Designing a minibinder against a clostridial sterol carrier protein

The most distinctive residue of this site was a tyrosine at the very end of the target chain, which offered a binder both an aromatic ring and a polar backbone. The target was a putative sterol carrier protein from Clostridia, possibly one domain of it, and the binder was a helical protein of 80 residues. All structures and binding outcomes here came from prediction rather than measurement.

Target sequence: MSVKEEIYSFCEKMNTDPGHMEDKDLTFQVNLKESGPIQMVIKDAQITVYEDCPHTPELTLTISDDDYSKLLKNQLNTTVGLMTGKVKVDRVDKALRLLEVVKQYY

Starting binder: SMSEEEKAMSGFLPIVIAIVAALINLLNKLNKKADDDDDDDEEEEEIKKKKKETEKLLARAQDIKEDIQKKIAAKLAALQ

Predicted complex (target, then binder):
């Protein structure tokens, strides 16, 4: 399964149990260096995926498709990745809004 | 290595891991600024405030990451 397919699959799971998104309004984006950007909008008790990225994200992760998969396997030195630009996270101070929603689906 | 089932369950975990790593990196940068900057009490106070805020964000983000990882591990063990 590709990285985009993994992301879409999780969004589908979130939409089967929308209660945790009921009062949320947030936009985040993953810029996959090989596959292109994918923007996720949580609003109106659902999560919607846009590949044309029509909105301004509050949080953006920029990473290669391969490095995204390596994070799952604990095979990426994220400190070095951040220092060398292999991994980039913008607006990390906004991240808790996203994390508090995401944790509900594990 | 991870199976296809493990990957499907882990969908946003890399985002969580990257956020924690980015908060650690930000805190490290704030610590270096505090060591090098001794001339401006207002700037020093702003750095200390930002550092405290970052520490709180990191502590919560780490808790969330660890909880997610435990839940994934428990689900994988149940599939055995």
């Amino acid at each position: 399964m590709s990285v985009k397919e993994e992301i879409y699959s999780f969004c589908e799971k979130m939409n089967t149990d929308p209660g945790h998104m009921e009062d949320k309004d947030l936009t985040f984006q993953v810029n996959l260096k090989e596959s292109g950007p994918i923007q996720m909008v949580i609003k109106d008790a659902q999560i919607t995926v846009y590949e044309d990225c029509p909105h301004t994200p509050e949080l953006t992760l920029t990473i290669s498709d391969d490095d995204y998969s390596k994070l799952l396997k604990n095979q990426l030195n994220t400190t070095v990745g951040l220092m060398t630009g292999k991994v980039k996270v913008d607006r990390v101070d906004k991240a808790l809004r996203l994390l508090e929603v995401v944790k509900q689906y594990y | 290595s991870m199976s296809e089932e493990e990957k499907a369950m882990s969908g946003f975990l890399p985002i969580v891991i990257a956020i924690v790593a980015a908060l650690i990196n930000l805190l490290n940068k704030l610590n270096k600024k505090a060591d090098d900057d001794d001339d401006d009490d207002e700037e020093e106070e702003e750095i200390k405030k930002k550092k405290k805020e970052t520490e709180k964000l990191l502590a919560r983000a780490q808790d969330i990451k660890e909880d997610i990882q435990k839940k994934i591990a428990a689900k994988l063990a149940a599939l055995q």

The binder's second helix lay along a hydrophobic surface, with F12 against target I7, F10, C11, F28 and V102, and I19 against target L59, A95 and L99. Its third helix ran past target L96, E100 and K103 to the terminal tyrosine, Y106. Each trial made replacements in the incumbent, the best binder so far, and was compared with it.

In trial 1, the binder took on G to A at position 11 and I to R at position 68, and its engagement with the target was predicted to be impaired. The new methyl touched target E6 and F10, while R68 traded packing on target Y106 for hydrogen bonds to the nearby backbone. Binder F12 and L13 lost their backbone hydrogen bonds to Y106, which may have outweighed the gains.

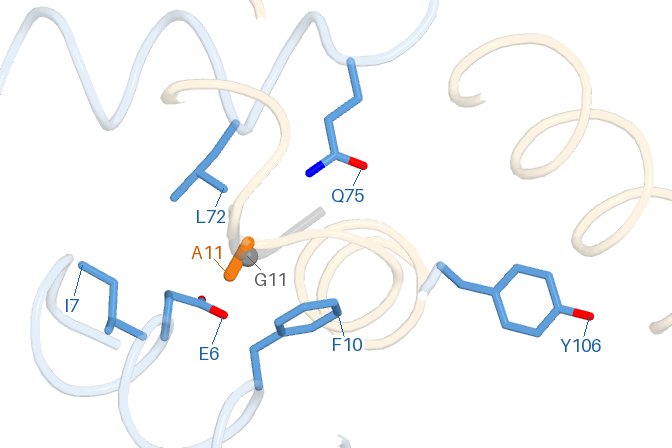
G to A at position 11 near target E6, F10 and Y106, with the old side chain gray, the new one orange and target residues blue. Only one of the repeated predictions is pictured each time, with dashes for its possible hydrogen bonds; a bond that most other predictions lack is treated as absent in the text.

When it came to trial 2, E to D at position 5 and L to K at position 57, predicted binding got better. Position 5 made no lasting contact in either form. K57, in the third helix, kept leucine's packing on target L96 and added a hydrogen bond to the backbone of target D93. Lysine's long stem and polar tip plausibly suited this edge of the site. Both replacements entered the incumbent.

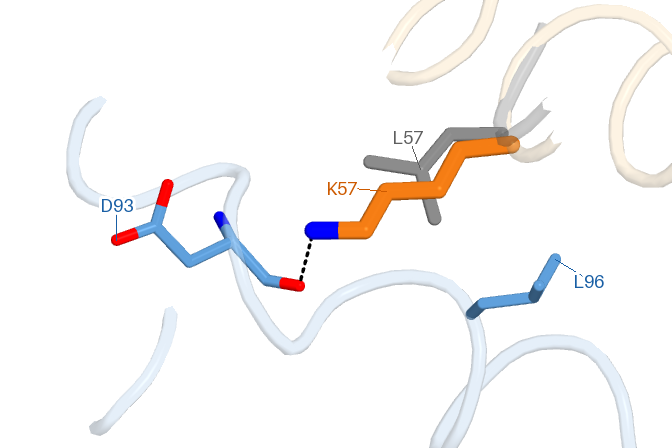
L to K at position 57, with target D93 and L96.

Modelled binding in trial 3, given I to L at position 19 and L to Y at position 26, dropped sharply. L19 reached further, to target V89 and L98, and Y26 settled against target V92 and D93. However, binder I17 left target L71, and binder K50 lost a salt bridge to D93. The trial could not separate the two replacements.

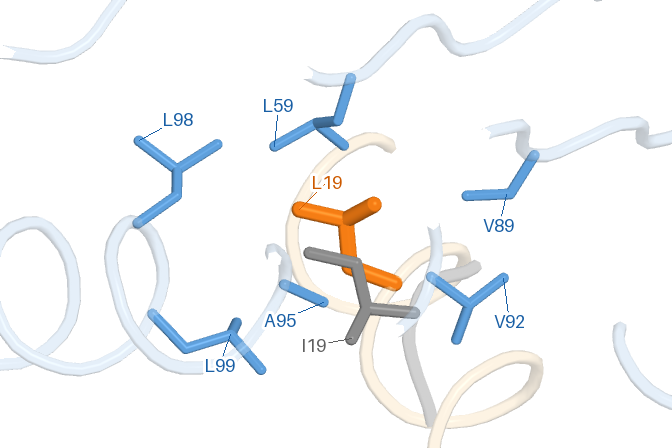
I to L at position 19, among target L59, V89, A95, L98 and L99.

In trial 4, M to L at position 2, S to L at position 10 and A to Q at position 21 greatly decreased the binder's predicted affinity. Q21 added target L82 to its contact with T78, but L2 had no stable partner. L10 only grazed target L72 and lost serine's backbone hydrogen bond to target Y106, perhaps because its bulk disturbed the end of the first helix.

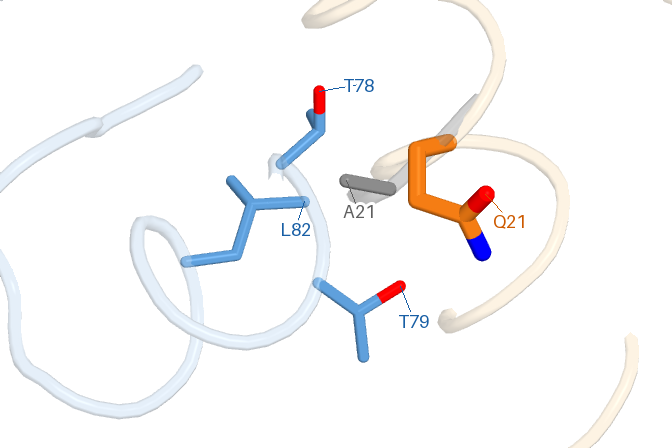
A to Q at position 21, with target T78, T79 and L82.

The trial 5 variant carried A to T at position 18, A to Q at position 21 and K to R at position 71, and its computed affinity decreased steeply. T18 gained target V87, Q21 gained target L82, and R71 bonded to the backbone of target Y106. Yet binder K50 and K57 both lost their links to target D93. Larger side chains on the second helix may have unsettled its seating.

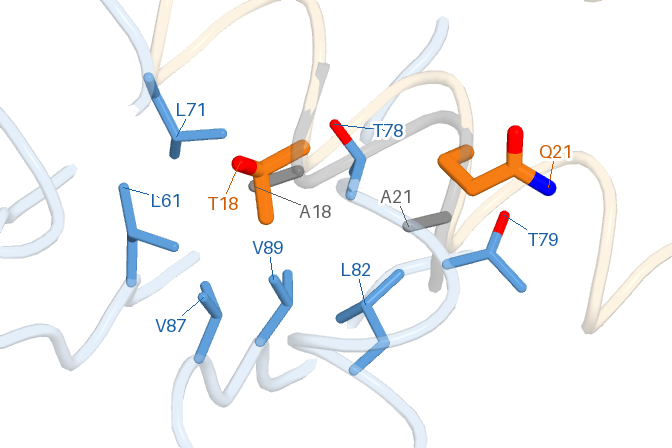
A to T at position 18 and A to Q at position 21, near target L61, T78, L82 and V87.

Once the binder took on G to W at position 11 and I to N at position 64 in trial 6, its predicted engagement was badly impaired. W11 packed on target I7, F10, F28 and M40, while binder F12 lost target I7, C11 and M14, suggesting that the rings competed for one pocket. N64 bonded to target K103 but put a polar group against target L99.

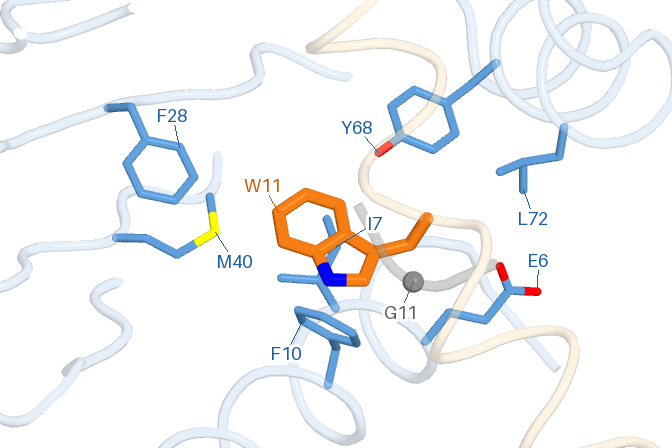
G to W at position 11, with target I7, F10, F28 and M40.

As for trial 7, K to R at position 7, I to L at position 19 and D to K at position 36, modelled binding got better. R7, like the lysine, only brushed target E6, and position 36 stayed clear of the target. L19 kept target L59, A95 and L99 and added V89, so its different branching may have fitted this hydrophobic hollow better. That shifted suspicion for trial 3 toward Y26. All three replacements joined the incumbent.

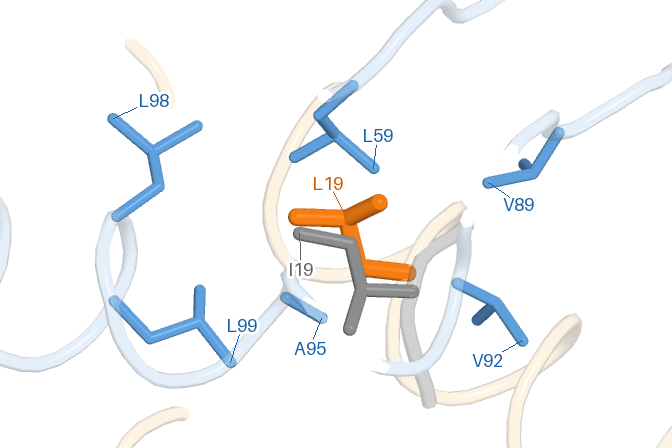
I to L at position 19, with target L59, V89, A95 and L99.

Predicted binding in trial 8, given V to L at position 20, A to Q at position 21 and N to I at position 25, dropped a long way. L20 reached target L99, Q21 bonded to target T79, and I25 grazed target L82. Meanwhile binder M2 and S10 left target L72, and S10 lost its bond to target Y106. Gains along the second helix apparently did not repay losses near the binder's N-terminus.

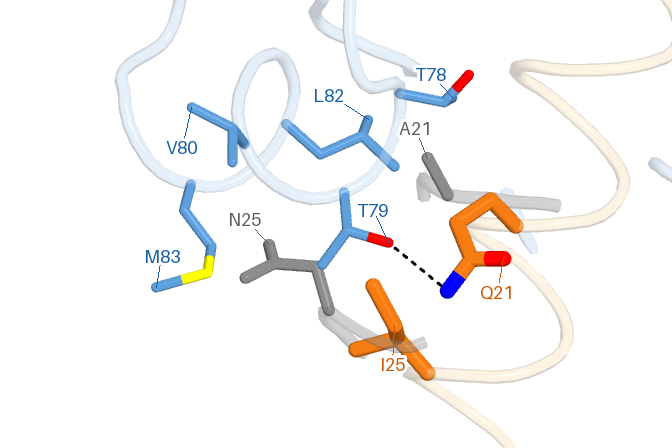
A to Q at position 21 and N to I at position 25, near target T78, T79 and L82.

In trial 9, M to I at position 9 and L to E at position 79 markedly decreased computed affinity. I9 packed on target Y106 and bonded to its backbone, where methionine had only brushed it, while position 79 stayed off the interface. The same M2 and S10 contacts vanished, possibly because a beta-branched residue fitted the first helix poorly.

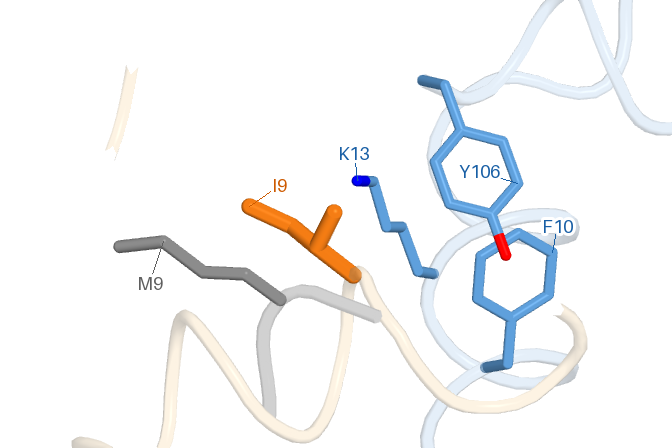
M to I at position 9, with target F10, K13 and Y106.

The trial 10 variant had L to I at position 19, A to Q at position 22 and L to K at position 26, and its predicted affinity decreased. I19 gave up target V89, and K26 loosened the packing on target V92, although Q22 bonded to the backbone of V89. This was consistent with a preference for leucine at 19 and 26, without isolating either.

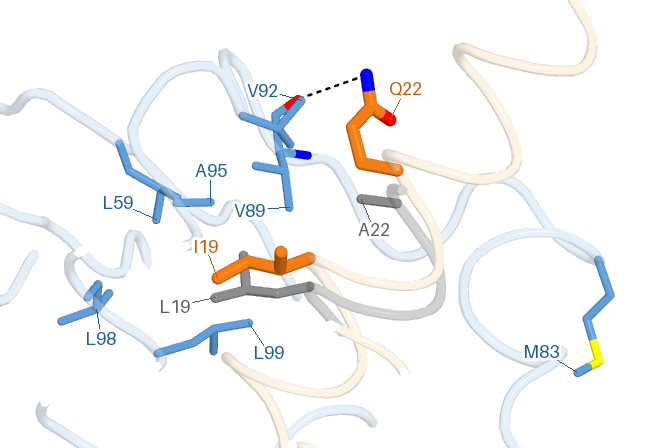
L to I at position 19 and A to Q at position 22, near target L59, V89 and V92.

In trial 11, the newer incumbent took on A to T at position 18, A to Q at position 21 and K to R at position 71, and its engagement was expected to be severely impaired. As in trial 5, all three gained contacts, but now binder A22 left target V89, and binder M2 and S10 left target L72. The repeated outcome suggested that the combination was unsuitable on either background.

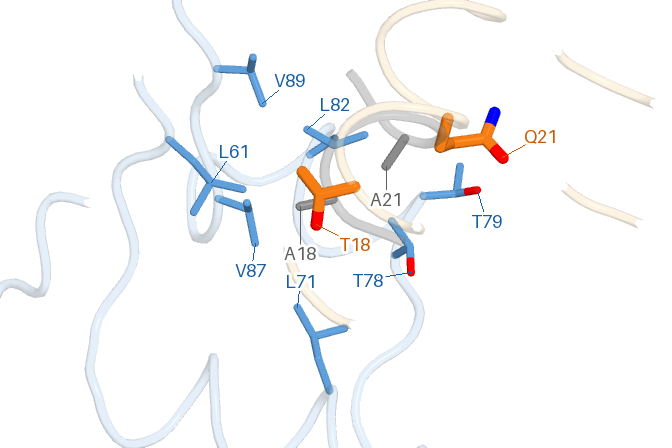
A to T at position 18 and A to Q at position 21, with target L61, T78, L82 and V87.

When it came to trial 12, M to I at position 9 and V to L at position 20, predicted binding got much worse. I9 only skimmed target F10, K13 and Y106, and L20 again met target L99. The M2 and S10 contacts disappeared once more, although their loss after such varied replacements made them an uncertain guide to cause.

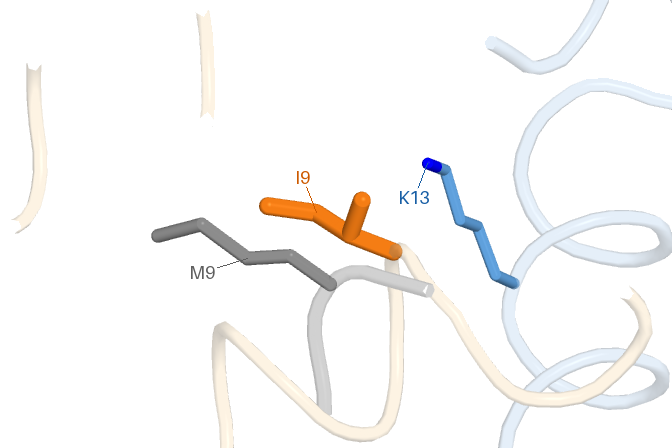
M to I at position 9, with target K13.

Computed binding in trial 13, given L to Y at position 26, K to L at position 50 and K to R at position 71, dropped heavily. Y26 stayed on target V92, and position 50 had no lasting contact before or after. R71 bonded to the backbone of target Y106 while binder S10 and F12 stopped doing so, perhaps a poor exchange.

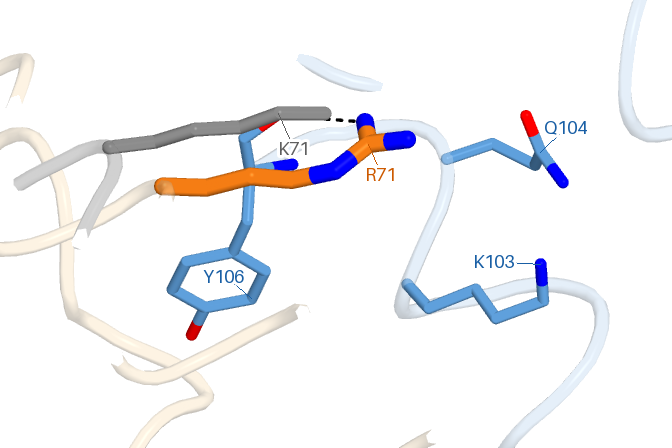
K to R at position 71, with target K103, Q104 and Y106.

In trial 14, M to I at position 9, L to Y at position 26 and K to R at position 71 strongly decreased modelled affinity. I9 touched the target only lightly, and Y26 added target D93. R71 again bonded to target Y106 but also approached target K103, where the like charges may have repelled.

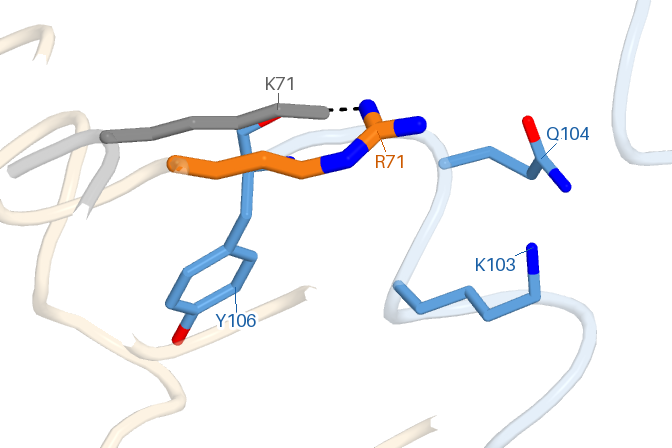
K to R at position 71, near target K103 and Y106.

The trial 15 variant combined A to F at position 18, A to Y at position 21 and K to Y at position 57, and its predicted affinity decreased greatly. F18 spread beyond target L61 to I63, L71, L82 and V87, Y21 met target T78 and L82, and Y57 lost the bond to target D93. The binder shifted on the target, suggesting that the rings did not fit the original arrangement.

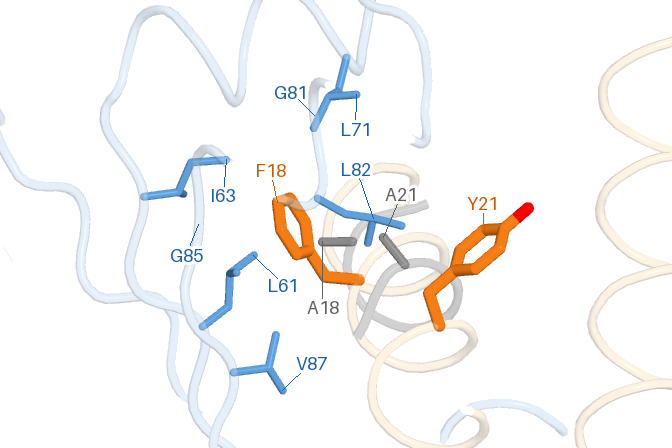
A to F at position 18 and A to Y at position 21, with target L61, I63, L71, L82 and V87.

When the binder took on F to Y at position 12, L to M at position 26 and I to M at position 68 in trial 16, its predicted engagement was greatly impaired. Both methionines kept their predecessors' partners. Y12 exchanged target C11 for M14, and binder I15 left target Y68. Burying a hydroxyl in this nonpolar pocket was a plausible cost.

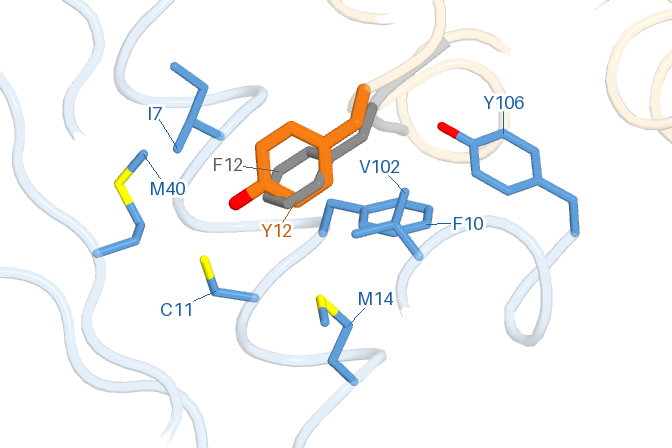
F to Y at position 12, among target I7, F10, C11, M14 and V102.

As for trial 17, S to L at position 10 and G to A at position 11, computed binding got far worse. A11 touched target E6 and bonded to target Y68 through its backbone, but L10 scarcely reached target L72. Positions 10 and 12 both lost their bonds to target Y106, suggesting that this tight junction between helices needed small residues.

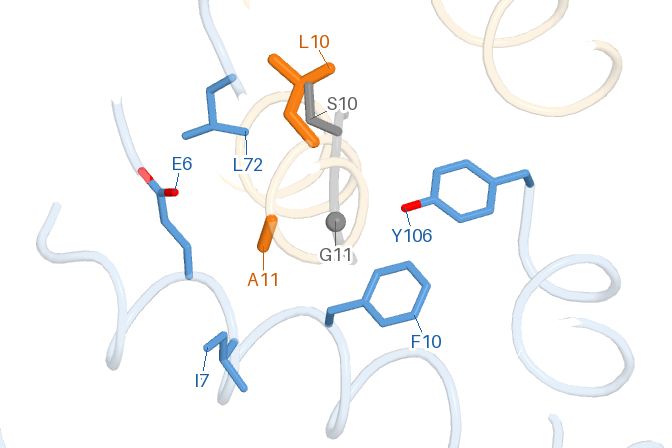
S to L at position 10 and G to A at position 11, near target E6, F10, L72 and Y106.

Predicted binding in trial 18, given M to L at position 2, S to L at position 10 and R to E at position 60, dropped steeply. L2 left target L72, and L10 stayed on it but lacked the bond to target Y106. E60 still packed on target L96, but the salt bridge to target E100 became a meeting of like charges, probably a further penalty.

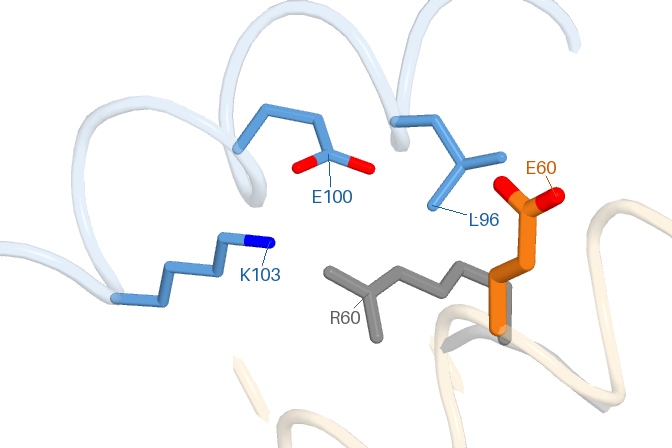
R to E at position 60, with target L96, E100 and K103.

The best design overall was the incumbent from trial 7, which also carried the replacements from trial 2. It was predicted to bind far better than the start, with a confidently modelled interface.

Final binder: SMSEDERAMSGFLPIVIALVAALINLLNKLNKKADKDDDDDEEEEEIKKKKKETEKKLARAQDIKEDIQKKIAAKLAALQ

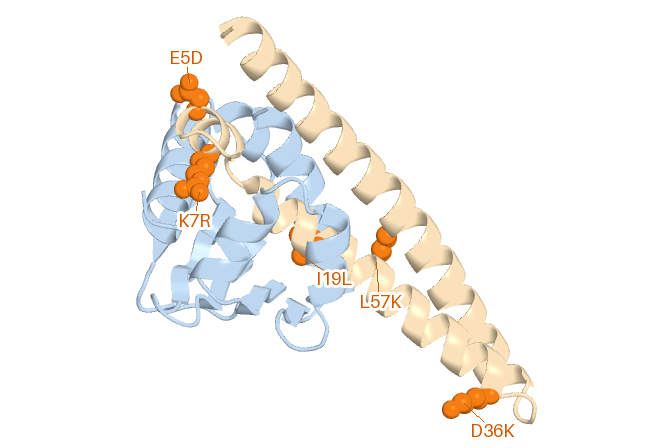
The whole final complex, with the target pale blue, the binder pale orange and the side chains that differ from the start as orange spheres.

Because replacements always came in groups, preferences at single positions remained inferences. The predictions favored a hydrophobic second helix, with phenylalanine at 12 in the pocket around target F10 and F28, leucine at 19 against target L59, V89, A95 and L99, and leucine at 26 on target V92. They favored small residues at binder positions 10, 11, 18 and 21, with the backbone of 10, 12 and 13 bonding to target Y106. On the third helix, they favored lysine at 57 for target D93 and L96, arginine at 60 for target E100, and isoleucines at 64 and 68 along target L99, K103 and Y106. They disfavored designs with bulk at the small positions, an acid facing target E100, or isoleucine at 9, tyrosine at 26 or arginine at 71, even when those side chains gained contacts.